# Side-chain substitutions in a minibinder against a Chloroflexota MPN domain-containing protein

The target was an MPN domain-containing protein from Chloroflexota.

Target sequence: MTGPPEEQLILTAGQVAEMVTHAWAEHPNEACGILGGRDGRAEKVYPLPNTERSSVRYLAEPQAQLEAMLEIEERGWKIVAIYHSHPHSPAYPSFTDVEMACYPESLYLIISLAEREKPVLRAFRIHIENESEGETETEVEIGQIEEVKVRVEE

Starting binder sequence: QTLREALRLLVELIYYRYNGGPSASRAAIEELIREIEYYLENDEEFREYMAENGYDEYFEEMIRELRQ

A model of the two together, with the target as the first chain:
Amino acid sequence: MTGPPEEQLILTAGQVAEMVTHAWAEHPNEACGILGGRDGRAEKVYPLPNTERSSVRYLAEPQAQLEAMLEIEERGWKIVAIYHSHPHSPAYPSFTDVEMACYPESLYLIISLAEREKPVLRAFRIHIENESEGETETEVEIGQIEEVKVRVEE
Amino acid sequence: QTLREALRLLVELIYYRYNGGPSASRAAIEELIREIEYYLENDEEFREYMAENGYDEYFEEMIRELRQ
Repeated sequence: MTGPPEEQLILTAGQVAEMVTHAWAEHPNEACGILGGRDGRAEKVYPLPNTERSSVRYLAEPQAQLEAMLEIEERGWKIVAIYHSHPHSPAYPSFTDVEMACYPESLYLIISLAEREKPVLRAFRIHIENESEGETETEVEIGQIEEVKVRVEE
Repeated sequence: QTLREALRLLVELIYYRYNGGPSASRAAIEELIREIEYYLENDEEFREYMAENGYDEYFEEMIRELRQ
């Protein structure tokens, strides 16, 4: 039985500001990082270097990523979201984002800077679905995208 | 560079530990472990990094948990 959509990602205004600042510092390249916390609540932002100098994709520097993940574990937290920025496009998963979403249990938080004075943050779960009928040999495999509410607390 | 490649594999294994979903088959996990073990056997820089940080013991514990 499914109830109303009650899953949410809870951030503080300070955490939002931290991520938006990071996204602007990397502009016009994508910024990326992870959020450590529990029960859908972010406790700490871990900005990560992006090894791709690109405005349309990211790949976190693996030493920094490992160190963040181990600190999260040591604090008794989990990775509550993986974030990246879209310097020029809306806060919605691109085809590349869906194609590269390897961990369907993770939330993906996207920060759009398409409007300079109004950053937009949206969170998603991205699922890879098998084509049940396989009507064509060349199908675009588009994962099922489920939006998750972002709640910003002061 | 080979250190970054080895670290990326370790990061991926840790993600499976946190988030093991329907896409994480036992065969895929075992192949990933084998690749990391290959780097431990053949890449001195990776071995030193793991030992200096105590990650070699962490890796062994993680493997034990993932194989249950």

All structures and effects on binding described here were computed, not measured.

## Trial 1: Y16I

Binder Y16, in helix 1, lay against target Y103. With isoleucine there, predicted binding was unchanged from the reference (the best design so far, here the starting binder). I16 made no consistent target contact, suggesting that the aromatic pairing contributed little.

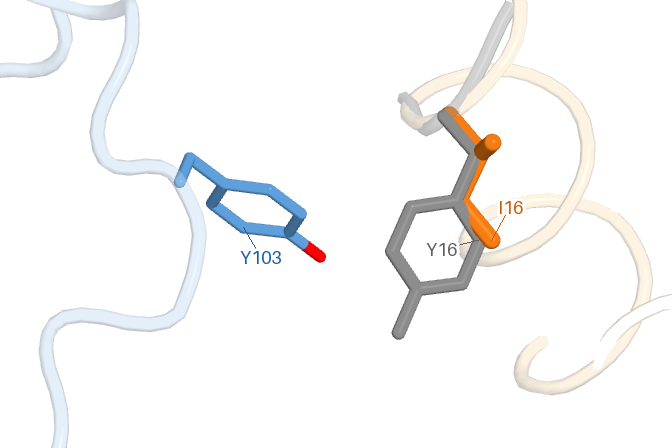
Y16I near target Y103, with the old side chain in gray, the new one in orange and target residues in blue. In every panel, a dashed line is a polar contact in that particular model; the text counts only contacts that most of the models share.

## Trial 2: R4E

Binder R4, early in helix 1, formed a salt bridge with target E61 and touched P62. Reversing its charge made no appreciable difference to predicted binding. E4 kept only the P62 contact, so the salt bridge appeared dispensable.

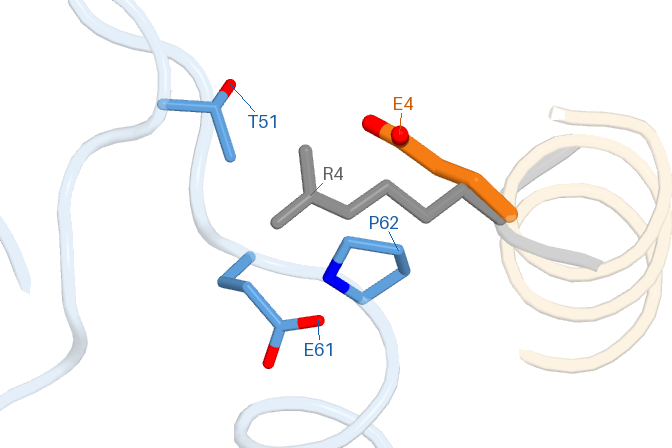
R4E with target T51, E61 and P62.

## Trial 3: Y58F

In helix 4, binder Y58 rested against target L70 and E73 and hydrogen-bonded to E73. Phenylalanine reduced predicted binding. The ring still met both residues, which pointed to the missing hydroxyl and its hydrogen bond as the likely cause.

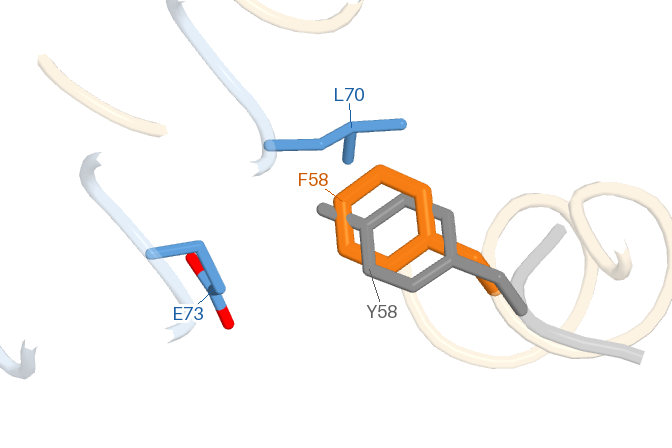
Y58F beside target L70 and E73.

## Trial 4: V11M and Y15H

In helix 1, binder V11 touched target Q65, L66 and M69, while Y15 hydrogen-bonded to target Q65 and contacted M69, I79, I82 and Y103. Together, the substitutions were predicted to weaken binding greatly, and the binder could no longer be placed reliably. Methionine may have crowded the site, or histidine may have covered too little nonpolar surface, but their effects could not be separated.

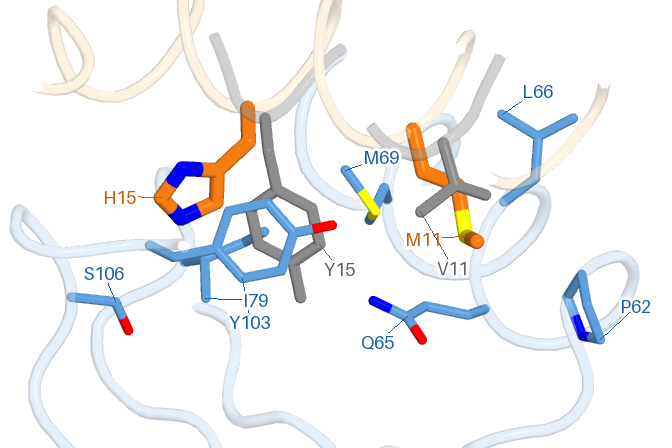
V11M and Y15H among target Q65, L66, M69, I79 and Y103.

## Trial 5: G21L

Binder G21, at the end of helix 1, only grazed target E105. Leucine left predicted binding about where it was. The added side chain found no lasting partner on the target, probably because it lay at the edge of the interface.

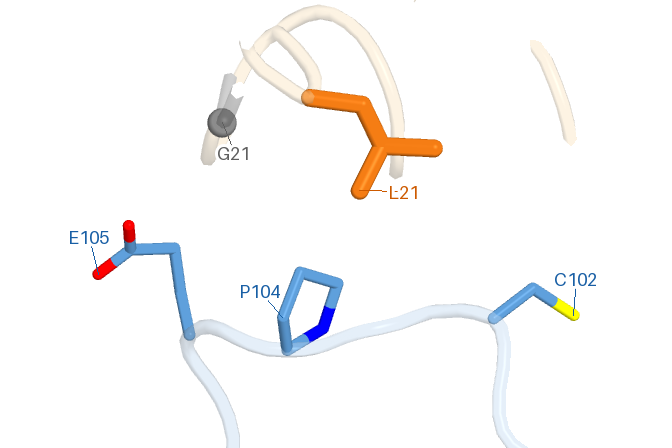
G21L near target C102, P104 and E105.

## Trial 6: Y16L

Leucine replaced binder Y16, the ring lying against target Y103. Predicted binding held steady. Like isoleucine, leucine failed to maintain a target contact, further evidence that this position mattered little.

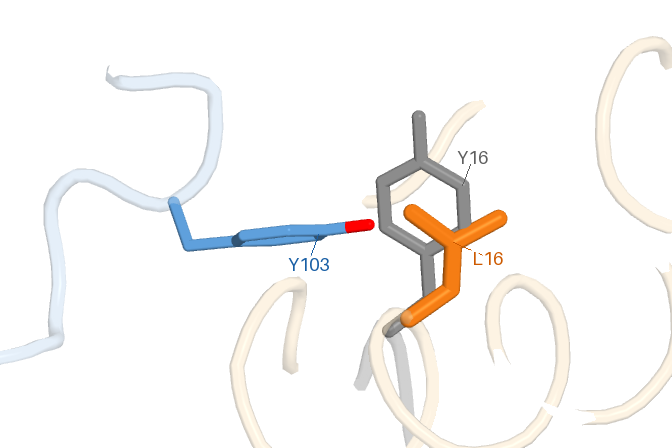
Y16L near target Y103.

## Trial 7: Y49F

Binder Y49, in helix 3, leaned on target Q63. Removing its hydroxyl had little effect on predicted binding. F49 preserved the contact, so the ring alone seemed sufficient here, unlike at binder position 58.

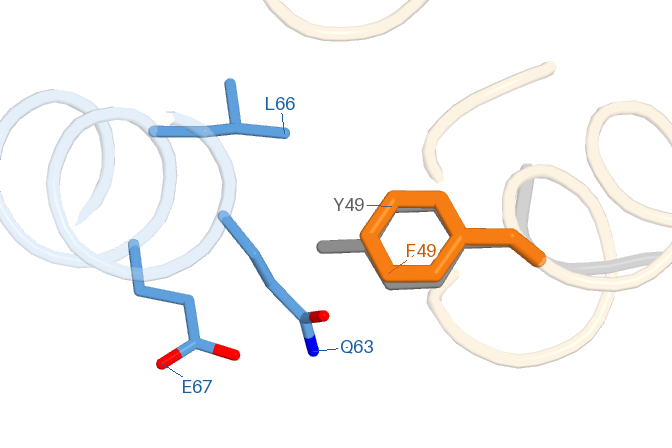
Y49F with target Q63, L66 and E67.

## Trial 8: Y18E

Binder Y18, in helix 1, contacted target M69, E73 and I79 and hydrogen-bonded to the backbone of M69 and E73. Glutamate improved predicted binding, and this variant became the first new reference. The contacts did not explain the gain: the tyrosine's interactions vanished, and E18 sat near the like charge of target E73.

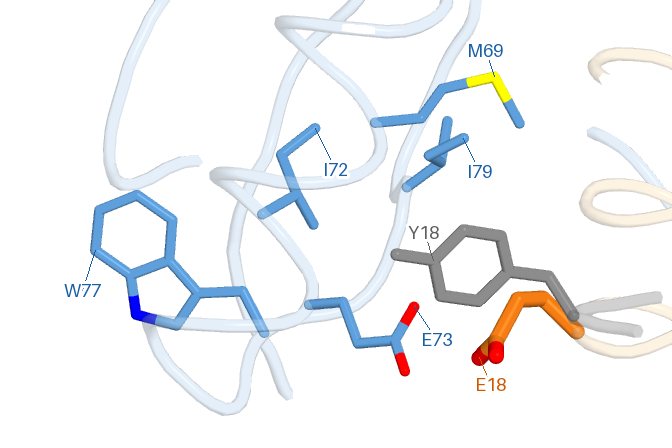
Y18E among target M69, I72, E73, W77 and I79.

## Trial 9: Y55F and Y58E

In helix 4, binder Y55 covered target L66 and L70, while Y58 touched L70 and hydrogen-bonded to E73. Predicted binding fell sharply with the double substitution, leaving no dependable model of the complex. Glutamate would remove a ring from target L70 and bring a negative charge toward E73. That was a plausible cause, although neither substitution was tested alone.

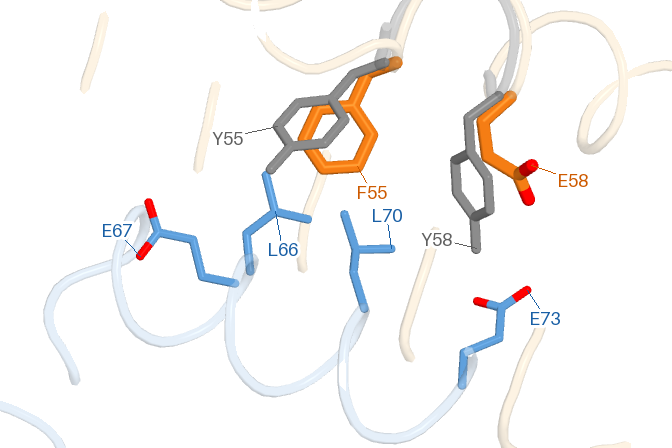
Y55F and Y58E, laid onto the earlier design's pose, with target L66, E67, L70 and E73.

## Trial 10: R4N

Binder R4 still paired with target E61 and touched P62. Asparagine was predicted to strengthen binding and joined E18 in the reference. N4 retained only the P62 contact. Binder Y15 gained a hydrogen bond to the target S106 backbone while leaving M69 and I79, and binder R8 lost one to target T51. The S106 bond had also appeared with R4E, without benefit, so the reason for the gain remained unclear.

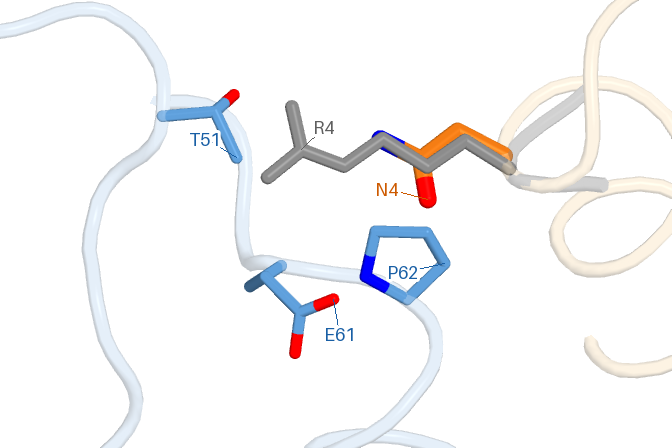
R4N with target T51, E61 and P62.

## Trial 11: L7V and E18Q

Binder L7, in helix 1, touched target P62 and Q63. Binder E18 lay near target E73 and by now formed a salt bridge with K78. The pair of substitutions improved predicted binding, and both were carried forward.

V7 kept the leucine's contacts and added target L66, from which binder L10 withdrew. Q18 hydrogen-bonded to target E73 and, through its backbone, to K78, while binder N4 gained a hydrogen bond to target Q63. Relief of charge repulsion and a closer fit of the shorter valine could each have helped, but neither could be credited alone.

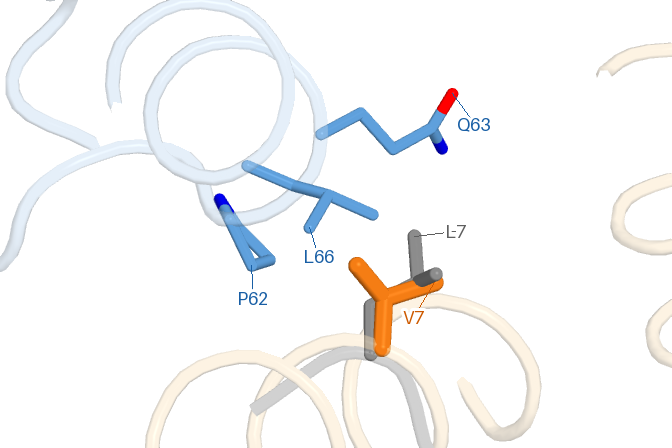
L7V with target P62, Q63 and L66.

## Trial 12: N19Y

Binder N19, late in helix 1, brushed target I79 and E105. With tyrosine, predicted binding was essentially unchanged, and N19 was kept. Y19 settled against target K78 and I79 and hydrogen-bonded to the I79 backbone, but binder Q18 lost its backbone bond to K78. Gains and losses may have cancelled.

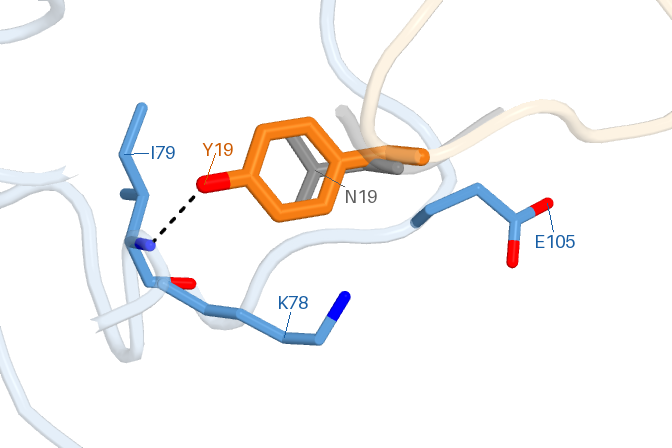
N19Y near target K78, I79 and E105.

## Trial 13: I14N

Binder I14, in helix 1, sat against target M69. Asparagine was predicted to weaken binding. N14 still reached M69, but a polar amide probably suited the methionine less well. The hydrogen bonds from binder Q18 to target E73 and from binder Y15 to the target S106 backbone also disappeared.

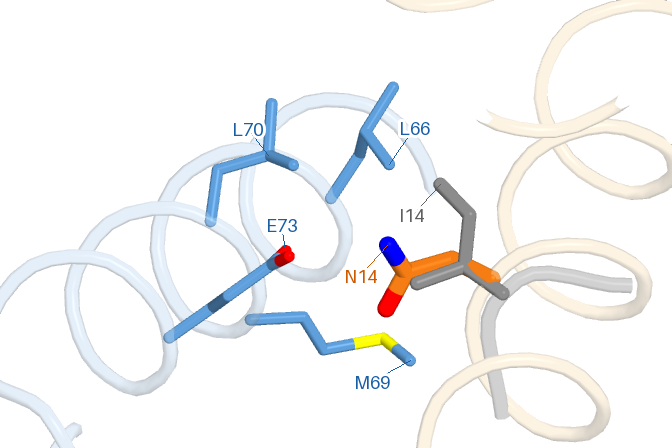
I14N with target L66, M69, L70 and E73.

## Trial 14: L10E

Binder L10, in helix 1, now made only marginal contact with target L66. Predicted binding was reduced by glutamate. E10 was similarly marginal, while binder F59 reached target L66 and binder Y15 lost a hydrogen bond to target S106. A charge beside this nonpolar patch may have been costly, or may have disturbed the binder's own packing.

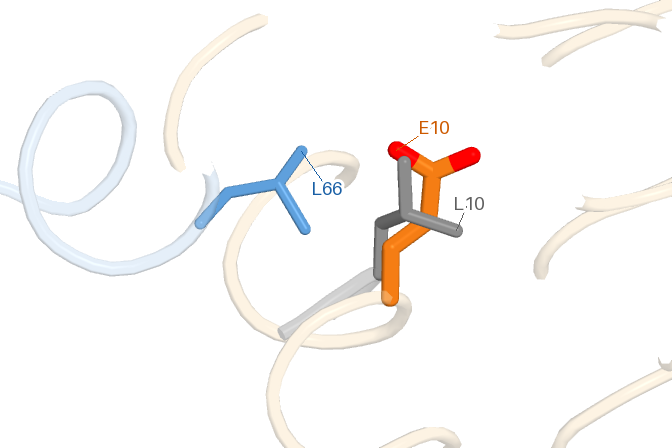
L10E near target L66.

## Trial 15: N4L

Binder N4 touched target P62 and hydrogen-bonded to Q63. Leucine produced no clear shift in predicted binding, so the reference retained N4. L4 contacted both residues without the hydrogen bond, and binder Q18 lost its backbone bond to target K78. Neither bond seemed essential.

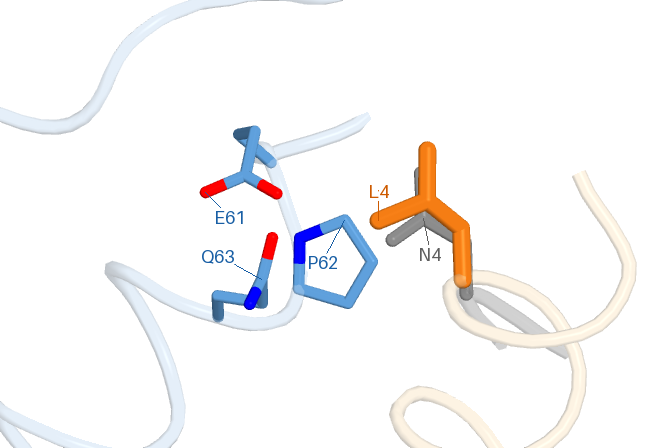
N4L with target E61, P62 and Q63.

## Trial 16: Y58R

Arginine replaced binder Y58, which contacted target L70 and hydrogen-bonded to E73. The substitution reduced predicted binding. Despite its complementary charge, R58 formed no salt bridge with E73 and touched only L70. As with phenylalanine, losing the hydrogen bond to E73 was a likely cause.

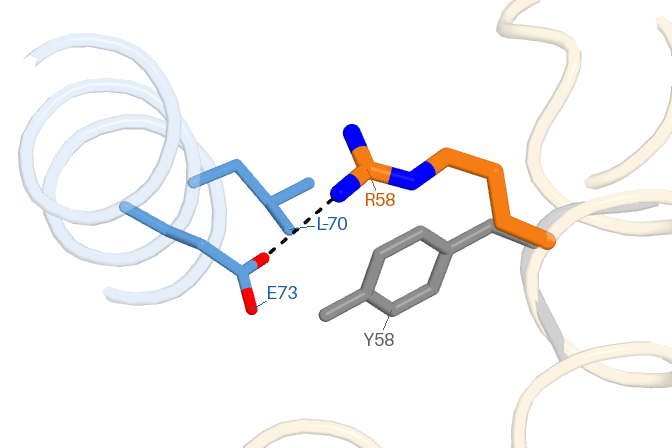
Y58R beside target L70 and E73.

## The final design

The best design came from trial 11 and differed from the start by R4N, L7V and Y18Q. Its predicted binding was greatly improved, and its interface was modelled with confidence.

Final binder sequence: QTLNEAVRLLVELIYYRQNGGPSASRAAIEELIREIEYYLENDEEFREYMAENGYDEYFEEMIRELRQ

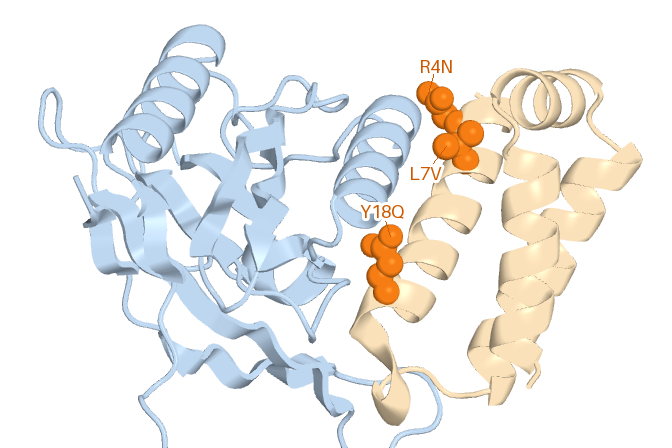
The final complex, with the target in pale blue, the binder in pale orange and the R4N, L7V and Y18Q side chains as orange spheres.

## What the predictions favored

The predictions favored nonpolar cover for target P62, L66, M69 and L70, supplied by binder V7, V11, I14, Y49, Y55 and Y58. Around target E73 they favored polar partners: the hydroxyl of binder Y58, the amide of Q18 and the charge of R17, though R17 was never varied. Binder Y15 linked the helix to the target's Y103–S106 loop.

At binder position 4, neutral asparagine or leucine was preferred over the starting arginine. Position 49 accepted either aromatic residue tried, while the substitutions at 16, 19 and 21 offered no predicted benefit.

The changes to avoid were a charge at binder position 10, a polar residue at 14 and replacement of Y58, even with arginine. The pairs V11M with Y15H and Y55F with Y58E were the most damaging to predicted binding.